The target was a bacterial transcriptional regulator of the GntR family.

Target sequence: MDRKMTQAQTRNSTAPIDFSRSAAARYVQLASLFRRRVESGQWPVGSQIPTVDELAEECQVARATVRQALDLLQAEQLIERYRAKGTFVTGKPQEQFWCEVASNWDGQLIAPDGVSIEILSARDRRMPSSADLSLGKLAQSYQYWHRRHWRNGRPYYLGEVFIDEKVCRRIPAKAFETKTSMRILRDLPGLEIVEAHQTLTLGSADPELADLLQLPLNAPVAHVHRSAVDRNGTIVFIGDGIYRGDVVRLDIRLK

Starting binder sequence: MLIERIPERFPNGDTGYKDLFRNSIKRAQELAEKSPKPLRVTVQFRRTSDGKSYILQVEIEEIE

All structures and binding effects described here were computed, and none was measured.

## Variant 1: Tyr17Asn

Introducing Tyr17Asn into the binder's helix lowered predicted binding. The tyrosine had packed against the target's Pro220 and formed hydrogen bonds with Ser204 and the backbone of Asn218. With asparagine, the complex could not be modelled reliably. Asparagine can form hydrogen bonds, but it is much shorter and has no ring to lay against a proline, so it probably could not span this site. The starting design remained the parent.

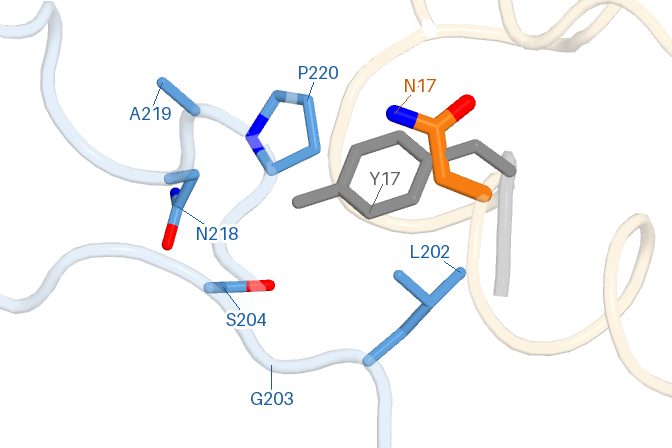
Tyr17Asn overlaid on the parent's pose near target Ser204, Asn218 and Pro220, with the old side chain gray, the new one orange and target residues blue. These views use one predicted model apiece and draw its polar contacts as dashes; the description keeps to bonds found in a majority of the models.

## Variant 2: Lys18Leu

Swapping in Lys18Leu, at the next helical position, made the design a stronger predicted binder. Lysine had lain against the target's Gly203 and hydrogen-bonded to Ser204. Leucine gave up that bond but kept Gly203 and also reached Leu202, suggesting that this patch suited a compact hydrophobic group better than a flexible, charged one. Elsewhere, the binder's Gly13 backbone gained a hydrogen bond to Asn218, Tyr17 gained one to the Ala219 backbone, and Val43 packed against Leu250. This variant became the parent.

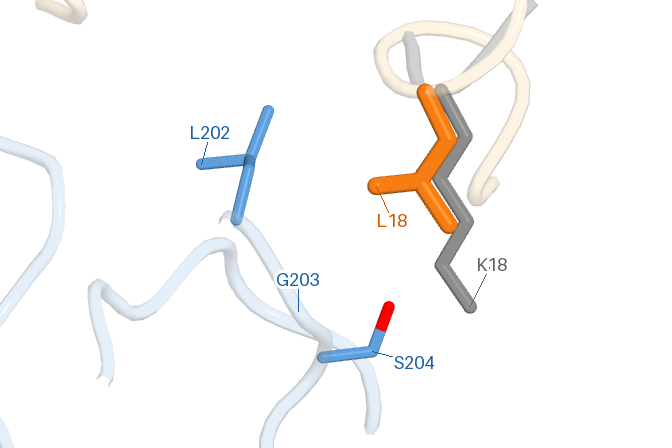
Lys18Leu beside target Leu202, Gly203 and Ser204, with the earlier binder overlaid on the variant's pose.

## Variant 3: Tyr17Phe and Ala32Trp

The predicted affinity conferred by Tyr17Phe with Ala32Trp, both in the helix, fell far below the parent's. No dependable binding mode emerged. Phenylalanine retained the ring at position 17 but lacked the hydroxyl for hydrogen bonding. Ala32 had rested against the target's Leu254, with its backbone bonded to Lys255, and a bulky indole may have crowded that close approach. The two effects could not be separated, and neither substitution was kept.

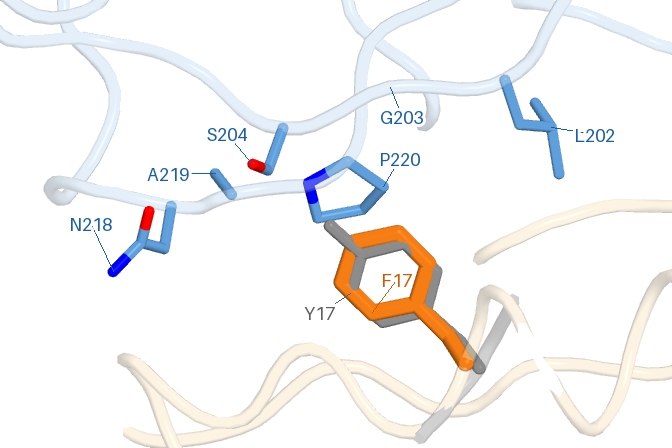
Tyr17Phe with target residues 202–204 and 218–220.

## Variant 4: Ala28Met and Leu39Trp

The next pair, Ala28Met in the helix and Leu39Trp in the second strand, severely hurt predicted binding. Ala28 had only grazed the target's Leu254, while Leu39 had paired with the same residue backbone to backbone. The variant could not be placed on the target with confidence. Both substitutions added bulk around Leu254, and either might have disturbed the strand pairing or the binder's own packing. The parent was retained.

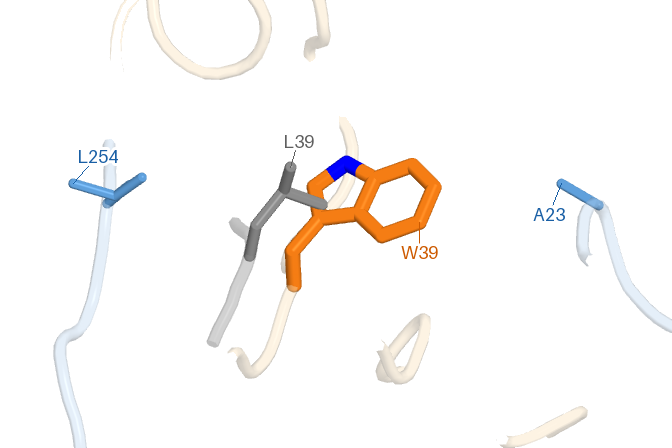
Leu39Trp overlaid on the parent's pose near target Ala23 and Leu254.

## Variant 5: Asn12Arg and Ala32Lys

Asn12Arg with Ala32Lys was flagged for a large predicted loss of affinity. Asn12, in the loop before the helix, had packed against the target's Pro216, and Ala32 against Leu254. Both nonpolar surfaces were now offered long, charged side chains, and Lys32 would also have been near the target's like-charged Lys255. Either mismatch could explain why the model found no convincing complex. The pair was discarded.

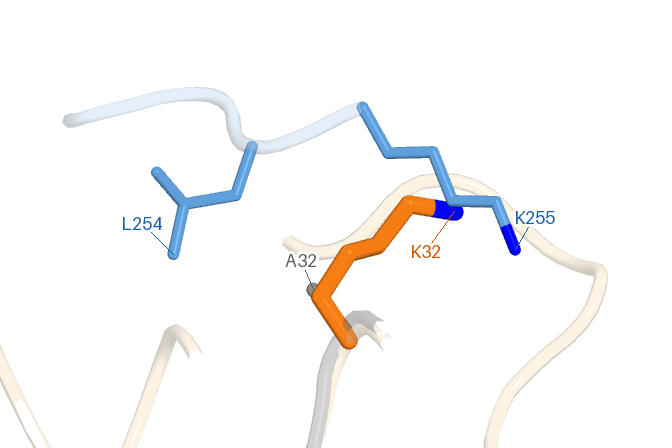
Ala32Lys overlaid on the parent's pose near target Leu254 and Lys255.

## Variant 6: Pro7Phe and Ala28Leu

Introducing Pro7Phe in the first strand and Ala28Leu in the helix reduced predicted binding. Each enlarged a marginal contact: Pro7 had brushed the target's Glu76 whereas Phe7 packed against Leu72, and Leu28 engaged Leu254 more fully than alanine had. The binder also gained a salt bridge from Arg40 to Asp251 and packing of Thr48 against Glu76.

However, the binder's Phe21 lost the target's Leu250, Pro38 lost Arg253, and Thr42 lost its hydrogen bond to Asp251. Binder Arg46 also came close to the like-charged target Arg35. The new contacts apparently did not compensate for these changes, and the parent stood.

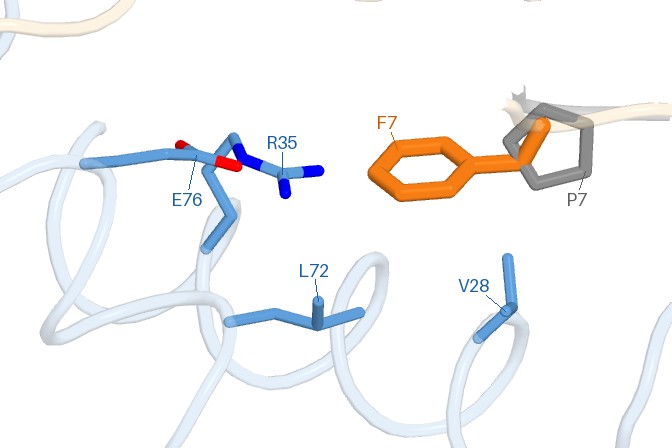
Pro7Phe near target Leu72 and Glu76, with the earlier binder overlaid on the variant's pose.

## Variant 7: Lys37Arg and Phe45Tyr

Swapping in Lys37Arg and Phe45Tyr left a far weaker predicted binder, without a reliable pose. Lys37, in the loop after the helix, had made only glancing contact with the target's Lys255, and arginine preserved its charge. Phe45, in the second strand, had nestled among the target's Leu202, Pro220, Gly245 and Asp246. An added hydroxyl in that largely nonpolar site seemed the likelier cause, although it was not tested alone. Neither change was carried forward.

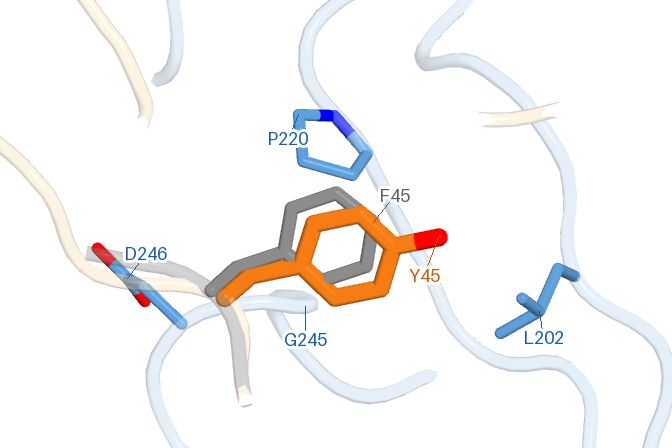
Phe45Tyr among target Leu202, Pro220, Gly245 and Asp246.

## Variant 8: Tyr17His

The computed affinity conferred by Tyr17His trailed the parent's by a wide margin. The binding mode again became uncertain. Histidine's ring is smaller and more polar than tyrosine's, so it presumably covered the target's Pro220 less well and fell short of Ser204 and the Asn218 and Ala219 backbone. Together with the asparagine result, this suggested that hydrogen-bonding ability could not replace a larger, hydrophobic ring. The parent kept Tyr17.

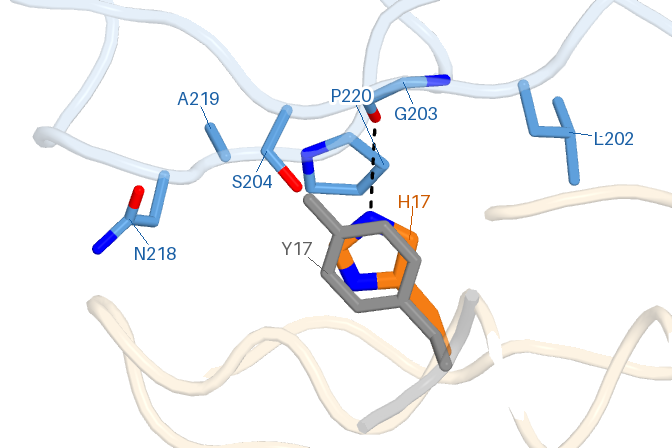
Tyr17His near target Ser204, Asn218, Ala219 and Pro220.

## Variant 9: Val41Ala and Arg46Phe

Val41Ala and Arg46Phe, both in the second strand, together helped predicted binding. Alanine preserved valine's backbone pairing with the target's Ile252. Arg46 had only skirted the target's Glu76, Gln77 and Gln96, whereas phenylalanine packed against Trp98, a natural partner for an aromatic ring. The binder shifted, bringing its Arg40 against Asp251 and taking Val43 off Leu250. The new aromatic contact and the reduced bulk at position 41 could each have contributed. Both substitutions entered the parent.

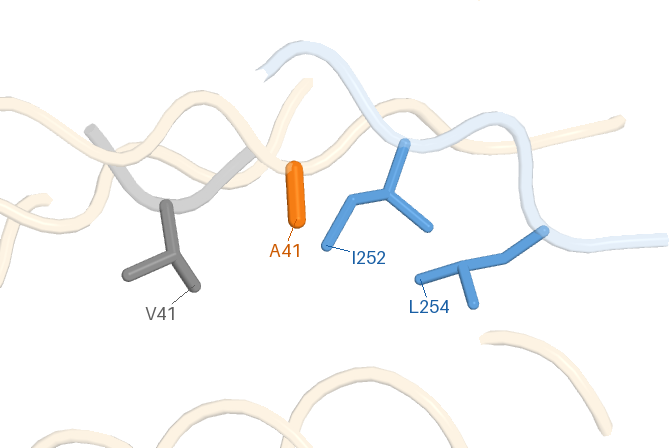
Val41Ala near target Ile252 and Leu254.

## Variant 10: Asn12Thr and Thr48Arg

The loop substitutions Asn12Thr and Thr48Arg were flagged for a steep drop in predicted affinity. Threonine at position 12 still packed against the target's Pro216, and position 48 made no consistent target contact before or after. The only loss was between the binder's Pro38 and the target's Arg253. These contacts did not account for so large an effect, and the parent was unchanged.

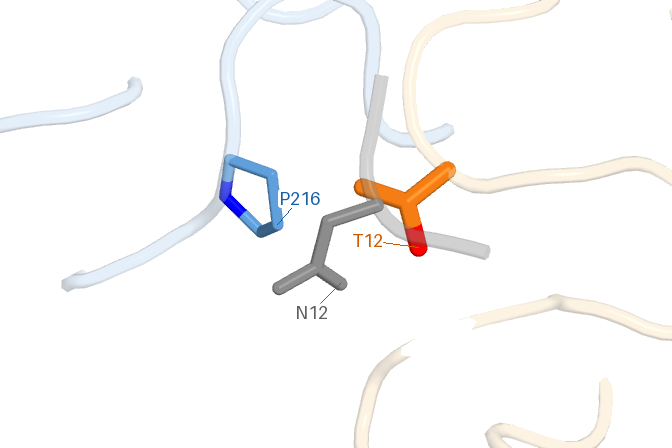
Asn12Thr beside target Pro216.

## Variant 11: Tyr17Phe and Ala41Val

Introducing Tyr17Phe while restoring valine through Ala41Val lowered predicted binding. Phe17 stayed against the target's Pro220 but lacked tyrosine's hydrogen bonds to the Asn218 and Ala219 backbone. Val41 still paired with Ile252. The binder also lost the Gly13 hydrogen bond to Asn218 and the packing of Arg40 against Asp251. Either substitution might have been responsible, and neither was adopted.

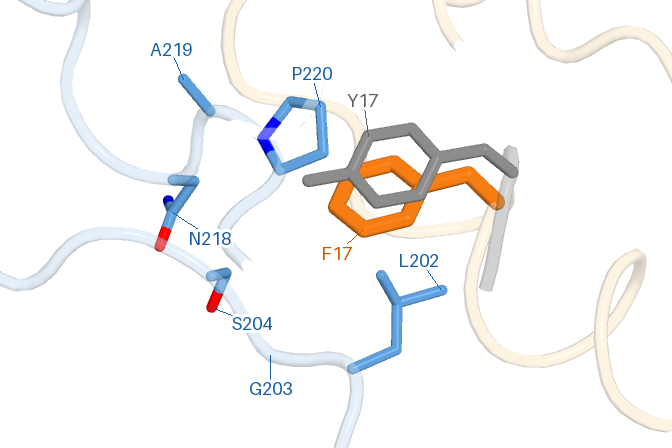
Tyr17Phe near target Asn218, Ala219 and Pro220.

## Variant 12: Asn12Val and Tyr17Phe

Swapping in Asn12Val with Tyr17Phe yielded a stronger predicted binder. Valine kept the contact with the target's Pro216 and offered it a fully nonpolar surface. The pose shifted, and Phe17, although without tyrosine's hydrogen bonds, now packed against the target's Gly203, Ser204 and Ala219 as well as Pro220. The binder's Phe10 also reached Pro220, while Leu18 left Gly203, Phe21 left Leu250 and Tyr54 left Asp246.

Broader ring packing may have compensated for the missing hydroxyl. Since Phe17 had appeared in two weaker variants, its value probably depended on the accompanying residues, and the gain could not be assigned to either substitution. This variant became the parent.

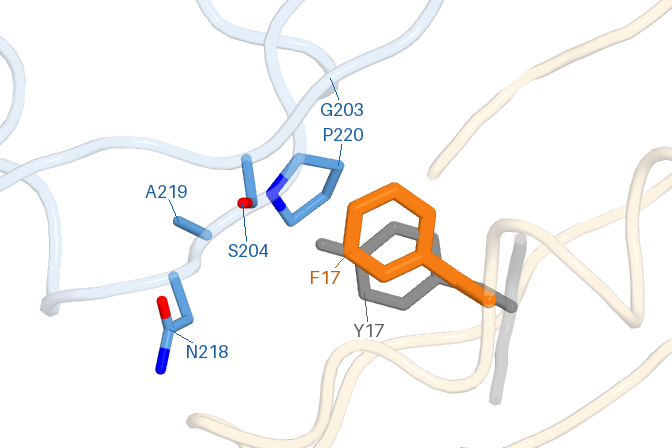
Tyr17Phe among target Gly203, Ser204, Ala219 and Pro220, with the earlier binder overlaid on the variant's pose.

## Variant 13: Ala41Val and Gln57His

The modelled affinity conferred by Ala41Val with Gln57His was below that of the parent. Position 41 kept its backbone pairing with the target's Ile252. In the third strand, Gln57 had lacked a stable partner, whereas histidine hydrogen-bonded to the target's Tyr27 and packed against it and Leu72. In the shifted pose, binder Arg5 met Tyr27 and formed a salt bridge with Asp71, and Leu18 regained Gly203, but Phe10 left Pro220. Despite these additional contacts, the variant did not replace the parent.

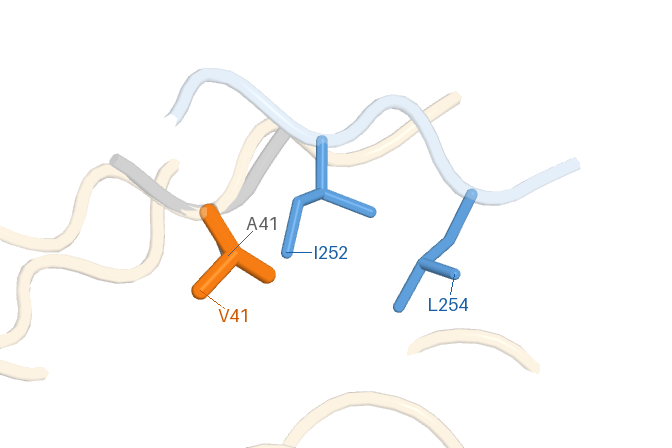
Ala41Val near target Ile252 and Leu254, with the earlier binder overlaid on the variant's pose.

## Variant 14: Ala41Val

Taken alone, Ala41Val hurt predicted binding. Backbone pairing with the target's Ile252 persisted, but the binder moved. Its Leu18, Phe21 and Tyr54 regained Gly203, Leu250 and Asp246, respectively, while Phe10 lost Pro220 and Arg40 lost Asp251. Although valine generally suits strands, its branched side chain apparently prevented the seating that alanine allowed. This result isolated a preference for Ala41, which was retained, and suggested that valine had also burdened variants 11 and 13.

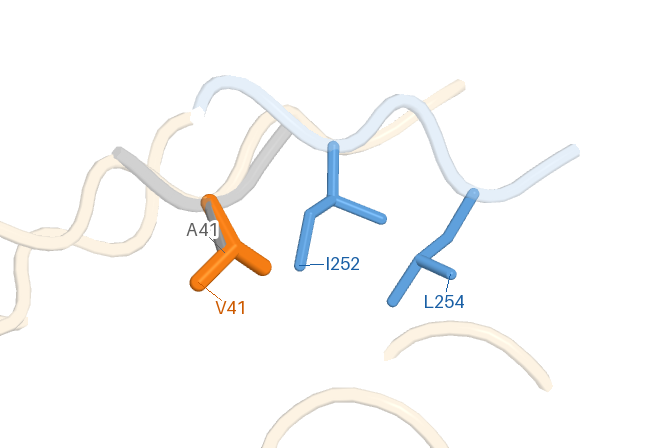
Ala41Val alone near target Ile252 and Leu254, with the earlier binder overlaid on the variant's pose.

## Variant 15: Ile6Asn and Tyr54Ile

Ile6Asn with Tyr54Ile was flagged for a large loss of predicted affinity. Position 6, in the first strand, had no lasting target contact in either form. Tyr54, in the third strand, had covered the target's Ala219 and Pro220, whereas isoleucine reached only Pro220. As the pose shifted, binder Leu18 regained Gly203, but Phe10 lost Pro220 and Gly13 lost its bond to Asn218. Removing the broad ring may have loosened this region, although asparagine could also have destabilized the first strand. The pair was rejected.

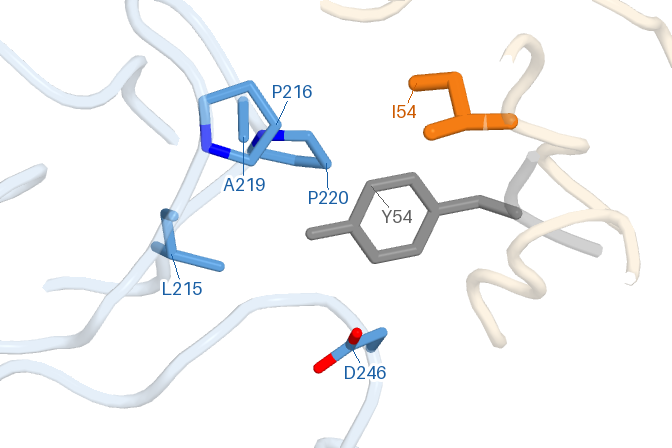
Tyr54Ile near target Pro216, Ala219, Pro220 and Asp246.

## The final design

Variant 12 was the best design overall, combining Asn12Val, Tyr17Phe, Lys18Leu, Val41Ala and Arg46Phe. Its interface was modelled with confidence, and its predicted binding was far better than that of the starting design.

Final binder sequence: MLIERIPERFPVGDTGFLDLFRNSIKRAQELAEKSPKPLRATVQFFRTSDGKSYILQVEIEEIE

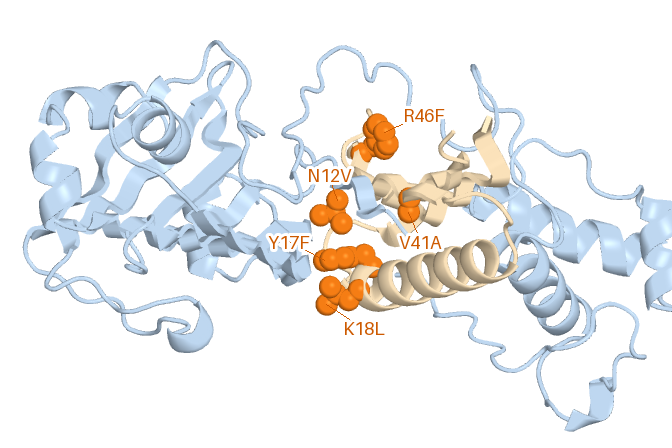
The final complex, with the target pale blue, the binder pale orange and side chains differing from the start as orange spheres.

The predictions favored a binder strand whose backbone at positions 39, 41 and 43 paired with the target's Leu254, Ile252 and Leu250, with a small alanine at 41. Beside it, they favored hydrophobic coverage: binder Phe10, Phe17, Phe45 and Tyr54 around the target's Pro220, and Leu18, Phe21 and Phe45 against Leu202. Position 17 suited a six-membered aromatic ring, either tyrosine or, in the right context, phenylalanine. Val12 against Pro216 and Phe46 against Trp98 fitted the same nonpolar pattern, although neither was tested alone.

The predictions disfavored smaller polar residues at binder position 17 and valine at 41. Less certainly, because the evidence came from paired substitutions, they argued against enlarging positions 28, 32 and 39 near the target's Leu254, adding a hydroxyl at 45 or removing the ring at 54. Variants that gained peripheral contacts around the target's Tyr27 and Leu72 showed no predicted benefit.